The starting design is a 124-residue nanobody modelled against Hfq, an RNA chaperone from Bacillales.

Hfq sequence: MESLKLQERLLNQFISTKVPVTIFTTNGVKMQGLVTSYDAFTITLQGQGDGRQNVLFKSAVSTIVPLKPVSLK

Starting nanobody: EVQLVESGGGVVQPGGSLRLSCAASGFTFSDYYMEWVRQAPGKGPEWVSSIDDDGSITLYADSVKGRFTISRDNSKNTLYLQMNSLRPEDTALYYCARGSYYDFSTGRLNYGYSSQGTLVTVSS

Here is the predicted structure of the unmutated complex.
Amino acid sequence: MESLKLQERLLNQFISTKVPVTIFTTNGVKMQGLVTSYDAFTITLQGQGDGRQNVLFKSAVSTIVPLKPVSLK
Amino acid sequence: EVQLVESGGGVVQPGGSLRLSCAASGFTFSDYYMEWVRQAPGKGPEWVSSIDDDGSITLYADSVKGRFTISRDNSKNTLYLQMNSLRPEDTALYYCARGSYYDFSTGRLNYGYSSQGTLVTVSS
């Protein structure tokens, strides 16, 4: 079961710590960058190389993997 | 089944060097971020270093920068940690792990699988 409280806490930590993440899409595409914002349906990922932002529907995301551990306090 | 097997630990004097290895099986190693974590006696786990899937991005805890080097060989499914200029405070059980990940379909945060680890003791 997906928990909105856990997901929001995690995304907030990704934004505040600026930890690099990899997003894997449901069709197997890998995207790397920084999470800059989100809403109920989308996540915005900014590429670290060129700074381009990609808006991804959460329904197209399989997993999100931070480069280092984040704390959920 | 995911398996991570560490080796290379031992007893070394301050200023010495050790190279840790972590052999991976049961998953596509080249798709995953990997990390080293250590746990000193009486303390909680401490993140040491991370490396991305192709080795182009590495990160280090401040306490080990300049002394430790993380690397990987995806053709051998192996993760490495080169530890130089070792100090007594580096004494710990070292384990490798897959990076933690959040699964959107289950809503679960999965901590990376870790193994038994390999003991590093730095003493004079």
């Amino acid at each position: 079961m997906e928990s909105l409280k856990l997901q929001e806490r995690l995304l907030n930590q990704f934004i505040s710590t600026k930890v690099p993440v990899t997003i894997f899409t449901t069709n197997g595409v890998k995207m790397q960058g920084l999470v800059t914002s989100y809403d109920a349906f989308t996540i915005t990922l900014q590429g670290q190389g060129d700074g381009r932002q990609n808006v991804l529907f959460k329904s197209a995301v399989s997993t999100i993997v931070p480069l280092k551990p984040v704390s959920l306090k | 089944e995911v398996q991570l097997v560490e080796s290379g630990g031992g007893v070394v004097q301050p200023g010495g060097s050790l190279r840790l290895s972590c052999a991976a099986s049961g998953f596509t190693f080249s798709d995953y971020y990997m990390e080293w974590v250590r746990q000193a006696p009486g303390k909680g786990p401490e993140w040491v270093s991370s490396i991305d899937d192709d080795g182009s991005i590495t990160l280090y805890a401040d306490s080990v920068k300049g002394r430790f080097t993380i690397s990987r060989d995806n053709s051998k499914n192996t993760l490495y940690l080169q530890m130089n200029s070792l100090r007594p405070e580096d004494t710990a059980l070292y384990y490798c792990a897959r990076g933690s990940y959040y699964d959107f379909s289950t809503g679960r945060l999965n901590y990376g699988y870790s193994s038994q680890g390999t003991l590093v003791t730095v003493s004079s």

All structures and outcomes here are computed, reflecting predicted interface quality with no experiments behind them. Numbering is sequential along each chain rather than by an antibody scheme.

The nanobody's third binding loop lies along an Hfq strand, with binder Y102 and F104 making backbone hydrogen bonds to target I64 and S62. Binder Y33, E35, W47, S50 and L59 cover target V65 through P69, while binder D53 forms a salt bridge with target K30. Each round alters the parent, the best design so far.

## Round 1: F104→H

What does binder F104→H do? It is predicted to destabilize the complex severely, so the parent stays. Phenylalanine rests against target Q7, I43 and V61 through I64, whereas the variant cannot be placed reliably. Smaller, more polar histidine probably suits this partly hydrophobic patch less well.

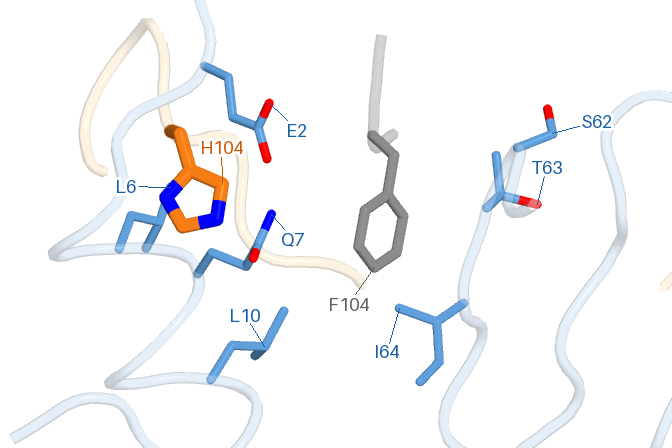
F104→H overlaid on the parent's pose near target Q7, S62 and I64, with the old side chain gray, the new one orange and target residues blue. Dashes in these pictures mark polar contacts in a single prediction; the text goes by what most predictions agree on, which may be fewer bonds.

## Round 2: Y33→V

How does binder Y33→V fare? The modelled interaction gets much stronger, and this becomes the parent. Tyrosine hydrogen-bonded to target T22 and touched V65, P66 and L67; valine keeps only V65 and L67. A compact hydrophobic group may fit better here, though the contacts alone do not explain the gain.

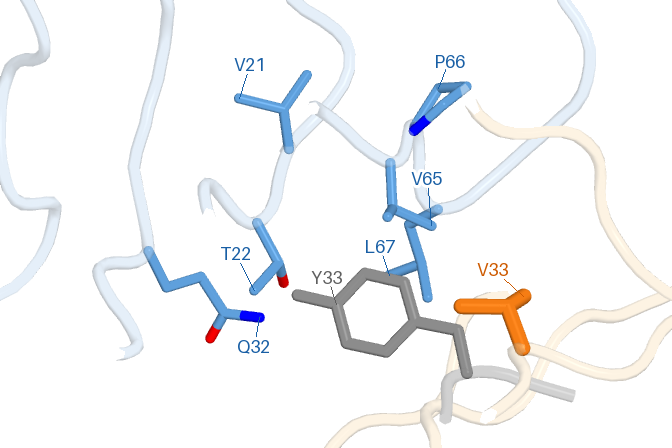
Y33→V beside target T22, V65 and L67.

## Round 3: I51→V

Does binder I51→V make a difference? It is predicted to be harmless but no improvement, and is not kept. Both side chains merely graze target L67, so losing one carbon probably matters little.

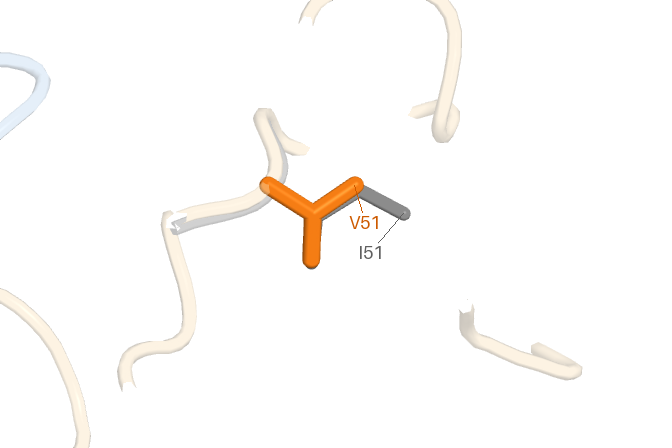
I51→V, with no target residue near enough to draw.

## Round 4: S100→M

What follows from binder S100→M? The modelled interaction stays about level, and the parent remains. Serine skimmed target V65 and P66, while methionine lies against P66 and P69. Binder L109 and Y111 gain contacts too, but S50 and Y101 lose some, so the effects may cancel.

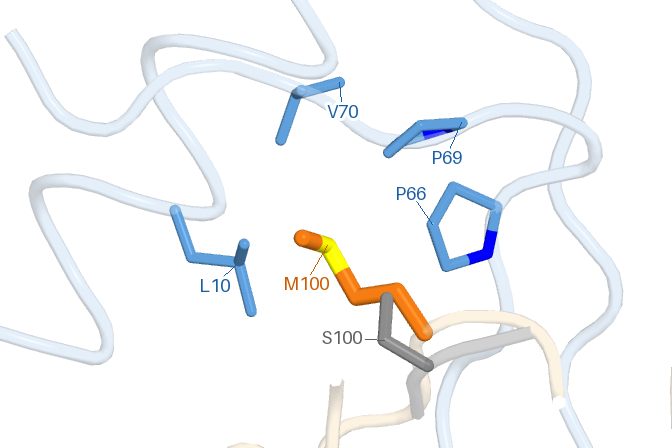
S100→M near target P66 and P69.

## Round 5: Y102→W

What about a larger ring, with binder Y102→W? It is predicted to be very harmful and is dropped. Tyrosine nestles among target L6, Q7, L10 and I64 and hydrogen-bonds to Q7. Tryptophan yields no dependable pose, perhaps because its shape does not fit between helix and strand.

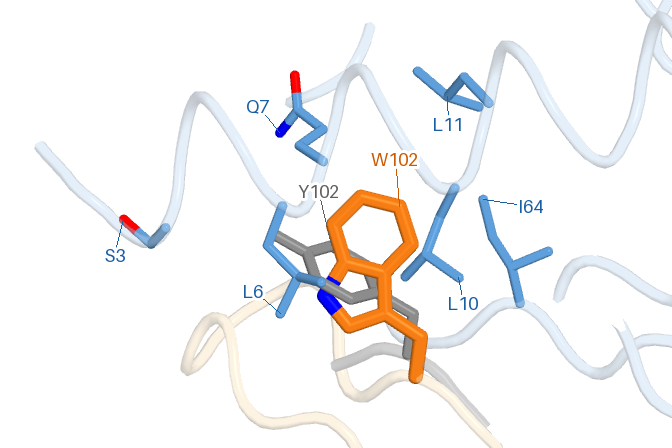
Y102→W among target L6, Q7, L10 and I64.

## Round 6: D52→T

How does the complex respond to binder D52→T? The modelled interaction gets weaker, so aspartate stays. Aspartate only brushed target Q32 and L67, while threonine sits against L67. Losing a negative charge near target K30 may outweigh the added contact.

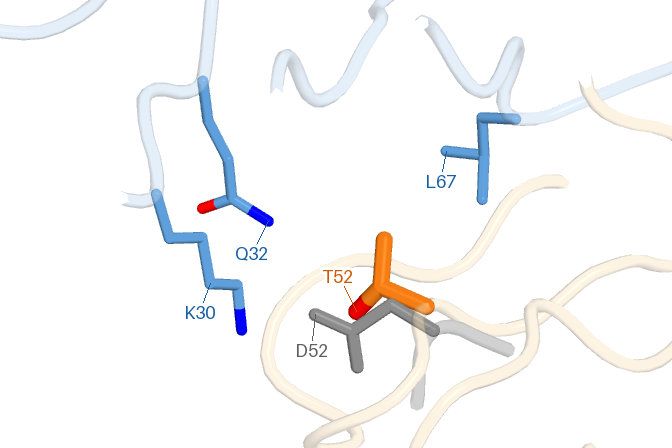
D52→T near target K30, Q32 and L67.

## Round 7: D103→T and F104→H

What happens when binder D103→T accompanies F104→H? The pair is predicted to destabilize the complex and is set aside. Position 103 trades packing against target T63 for a light touch on S62. Histidine keeps the backbone bond to target S62 and adds hydrogen bonds to Q7 and the K58 backbone, but loses packing that includes I43 and I64. Polar bonds may not replace that burial, although either change could contribute.

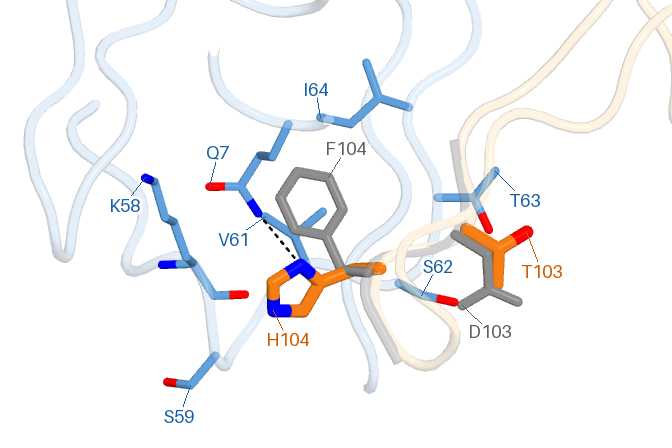
D103→T and F104→H beside target Q7, K58, S62 and T63.

## Round 8: D52→N

Does swapping an acid for its amide, binder D52→N, matter? It is predicted to be harmful, and the parent stands. Both residues make the same faint contacts with target Q32 and L67. With two neutral replacements faring worse, charge is a plausible explanation.

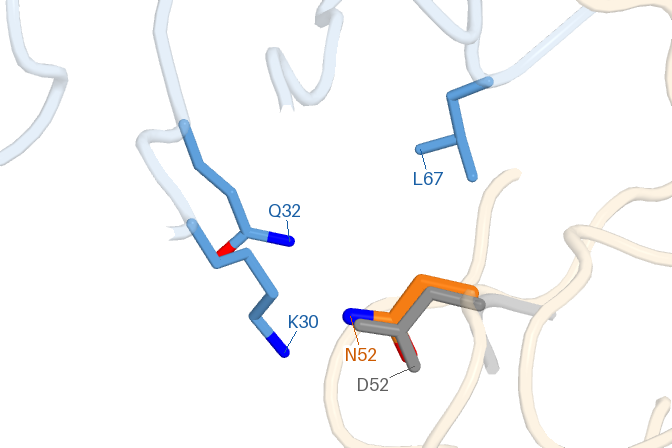
D52→N near target K30, Q32 and L67.

## Round 9: F104→P

Where does binder F104→P lead? The modelled interaction gets far weaker, so phenylalanine remains. No convincing pose emerges. Proline lacks both the aromatic ring that covers target I43 and V61 and a backbone NH for strand pairing, and either loss could matter.

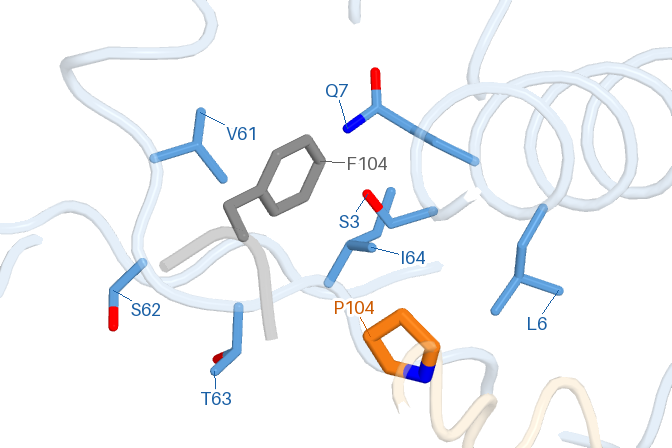
F104→P overlaid on the parent's pose near target V61, S62 and I64.

## Round 10: V33→W

What comes of binder V33→W? It is predicted to destabilize the complex greatly and is discarded. Valine's fit against target V65 and L67 gives way to an uncertain placement. Since tyrosine also trails valine, this site seems to have little room for aromatic rings.

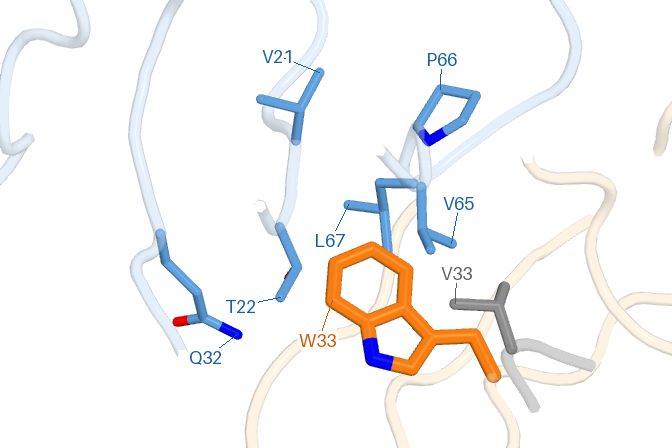
V33→W beside target T22, V65 and L67.

## Round 11: D54→Y

How does binder D54→Y turn out? The change is predicted to be harmful and is not adopted. In the parent, aspartate forms a salt bridge with target K30, whereas tyrosine finds no lasting contact. The lost charge pair is the likely cost.

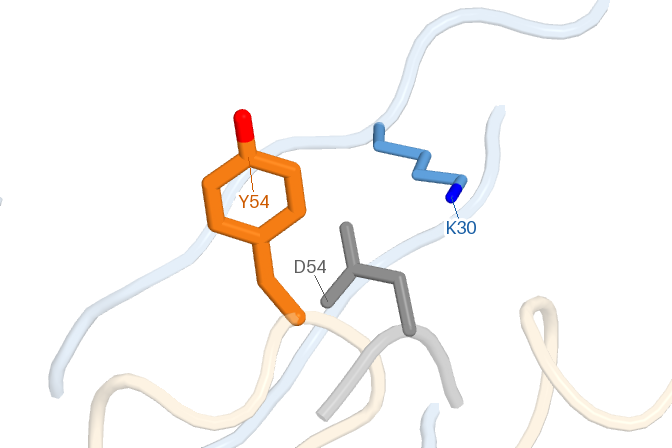
D54→Y near target K30.

## Round 12: Y102→S and D103→Y

What if the tyrosine shifts one place, through binder Y102→S and D103→Y? The modelled interaction gets much weaker, and neither change is kept. The original residues contacted the target helix, T63 and I64; the variant has no trustworthy pose. Removing the ring at 102 may be responsible, but the effects cannot be separated.

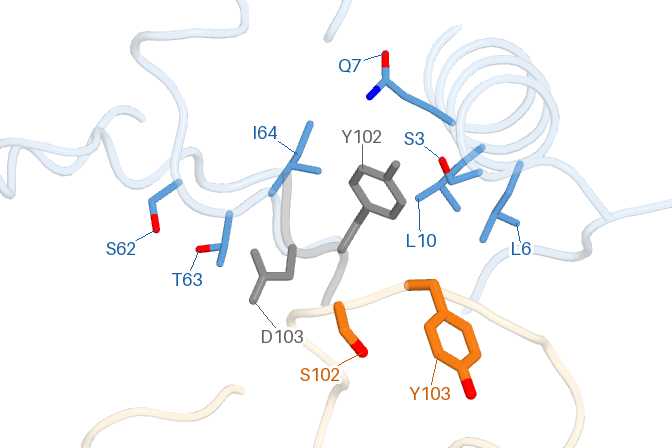
Y102→S and D103→Y overlaid on the parent's pose near target Q7, L10, T63 and I64.

## Round 13: S50→M and G107→A

What do binder S50→M and G107→A do together? They are predicted to be very harmful, leaving the parent in place. Methionine still touches target L67 but loses serine's hydrogen bond to its backbone. Alanine meets target S3, which glycine only grazed. Elsewhere, binder D52 gains a salt bridge to target K30, while binder V33 and E35 lose their packing against L67 and P69. Added bulk may unsettle the grip on this loop, though neither change is tested alone.

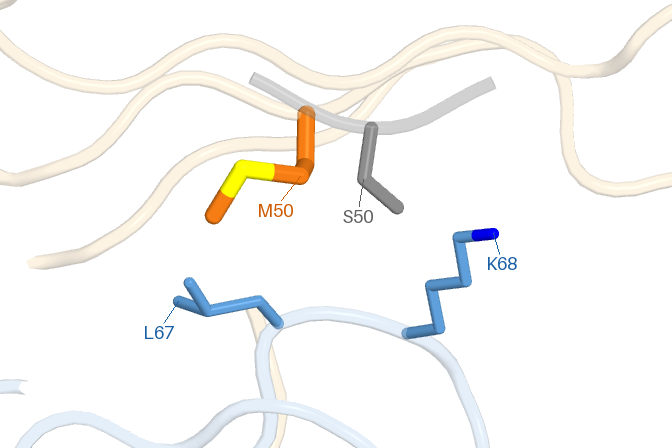
S50→M beside target L67 and K68.

## Round 14: S50→W and Y101→M

How about binder S50→W with Y101→M? The pair is predicted to destabilize the complex sharply and is rejected. Serine bonded to the target L67 backbone and tyrosine lay against T63 and V65, but the variant cannot be positioned with confidence. Crowding at 50 would fit the previous round too, yet remains unproven.

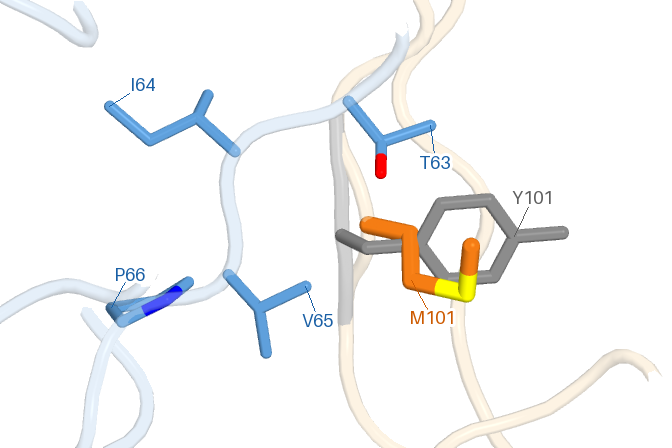
Y101→M near target T63 and V65.

## Round 15: I57→Q and Y101→S

What results from binder I57→Q plus Y101→S? Together they are predicted to stabilize the complex, and both enter the parent. Glutamine preserves isoleucine's contact with target L67 and adds a hydrogen bond to Q32. Serine gives up packing against target T63 and V65, just skimming I64 and V65. The new bond may help, but this round alone cannot assign credit.

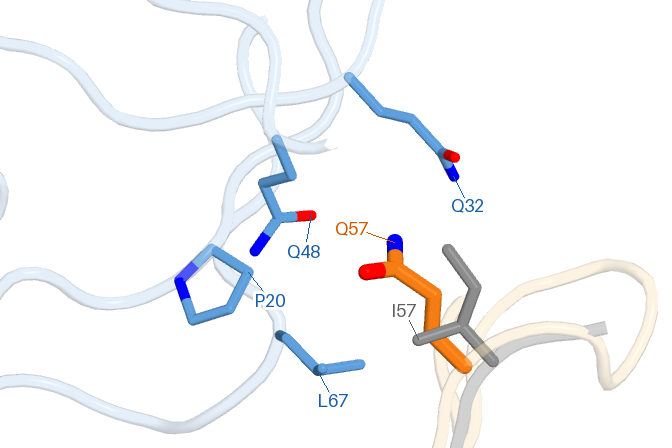
I57→Q beside target Q32 and L67.

## Round 16: Y102→T

What effect does binder Y102→T have? The modelled interaction gets far weaker, so tyrosine stays. The variant lacks a reliable pose. Threonine retains a hydroxyl but is probably too short to span target L6, Q7, L10 and I64 as tyrosine does.

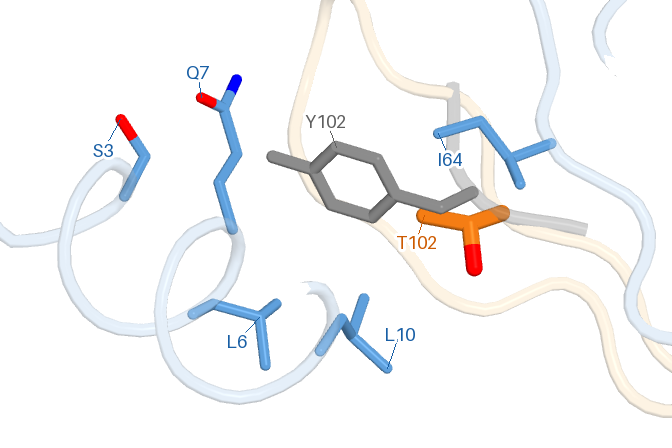
Y102→T among target L6, Q7, L10 and I64.

## Round 17: S101→Y

What does the reversal, binder S101→Y, bring? It is predicted to be harmless, with no clear gain, and serine is retained. Packing against target T63 and V65 returns but apparently adds little. This points to I57→Q as the source of the improvement in round 15.

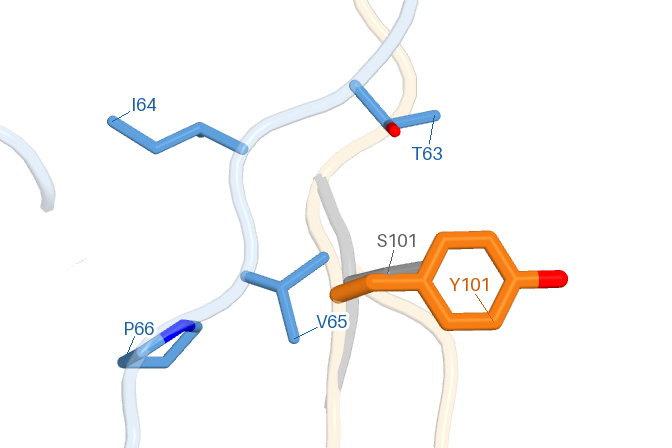
S101→Y near target T63 and V65.

## The resulting design

The best design overall carries Y33→V, I57→Q and Y101→S. Its modelled interaction is much stronger than the starting one, and its interface is predicted with moderate confidence.

Final nanobody: EVQLVESGGGVVQPGGSLRLSCAASGFTFSDYVMEWVRQAPGKGPEWVSSIDDDGSQTLYADSVKGRFTISRDNSKNTLYLQMNSLRPEDTALYYCARGSSYDFSTGRLNYGYSSQGTLVTVSS

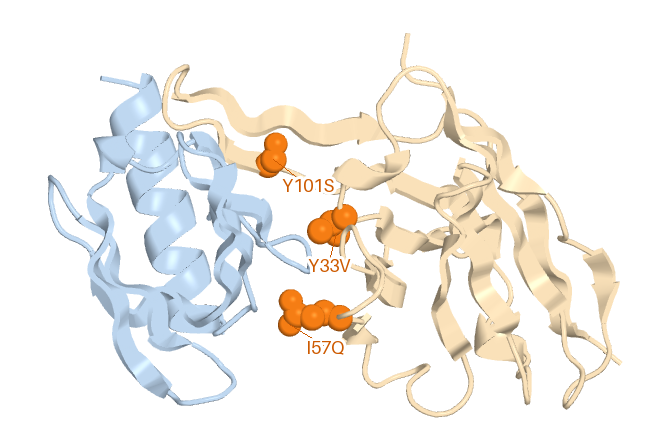
The whole final complex, with Hfq pale blue, the nanobody pale orange and side chains that differ from the start as orange spheres.

Against the Hfq helix and neighbouring strand, the predictions favor binder Y102 and F104, which combine aromatic packing with backbone pairing to target I64 and S62. Around target L67, they favor a compact hydrophobic residue at binder 33 and probably a small hydrogen-bonding one at 50. Binder E35, W47 and L59 also cover that loop, but are never varied.

Near target K30 and Q32, the predictions favor polar partners: aspartates at binder 52 and 54, flanking the untested D53, and glutamine at 57. In the final design, binder D52 and Q57 both hydrogen-bond to target Q32. Binder positions 51, 100 and 101 show some tolerance, and extra contacts alone bring no assured gain. The predictions argue against replacing either aromatic anchor, adding bulk at 33 or probably 50, and removing negative charge near target K30.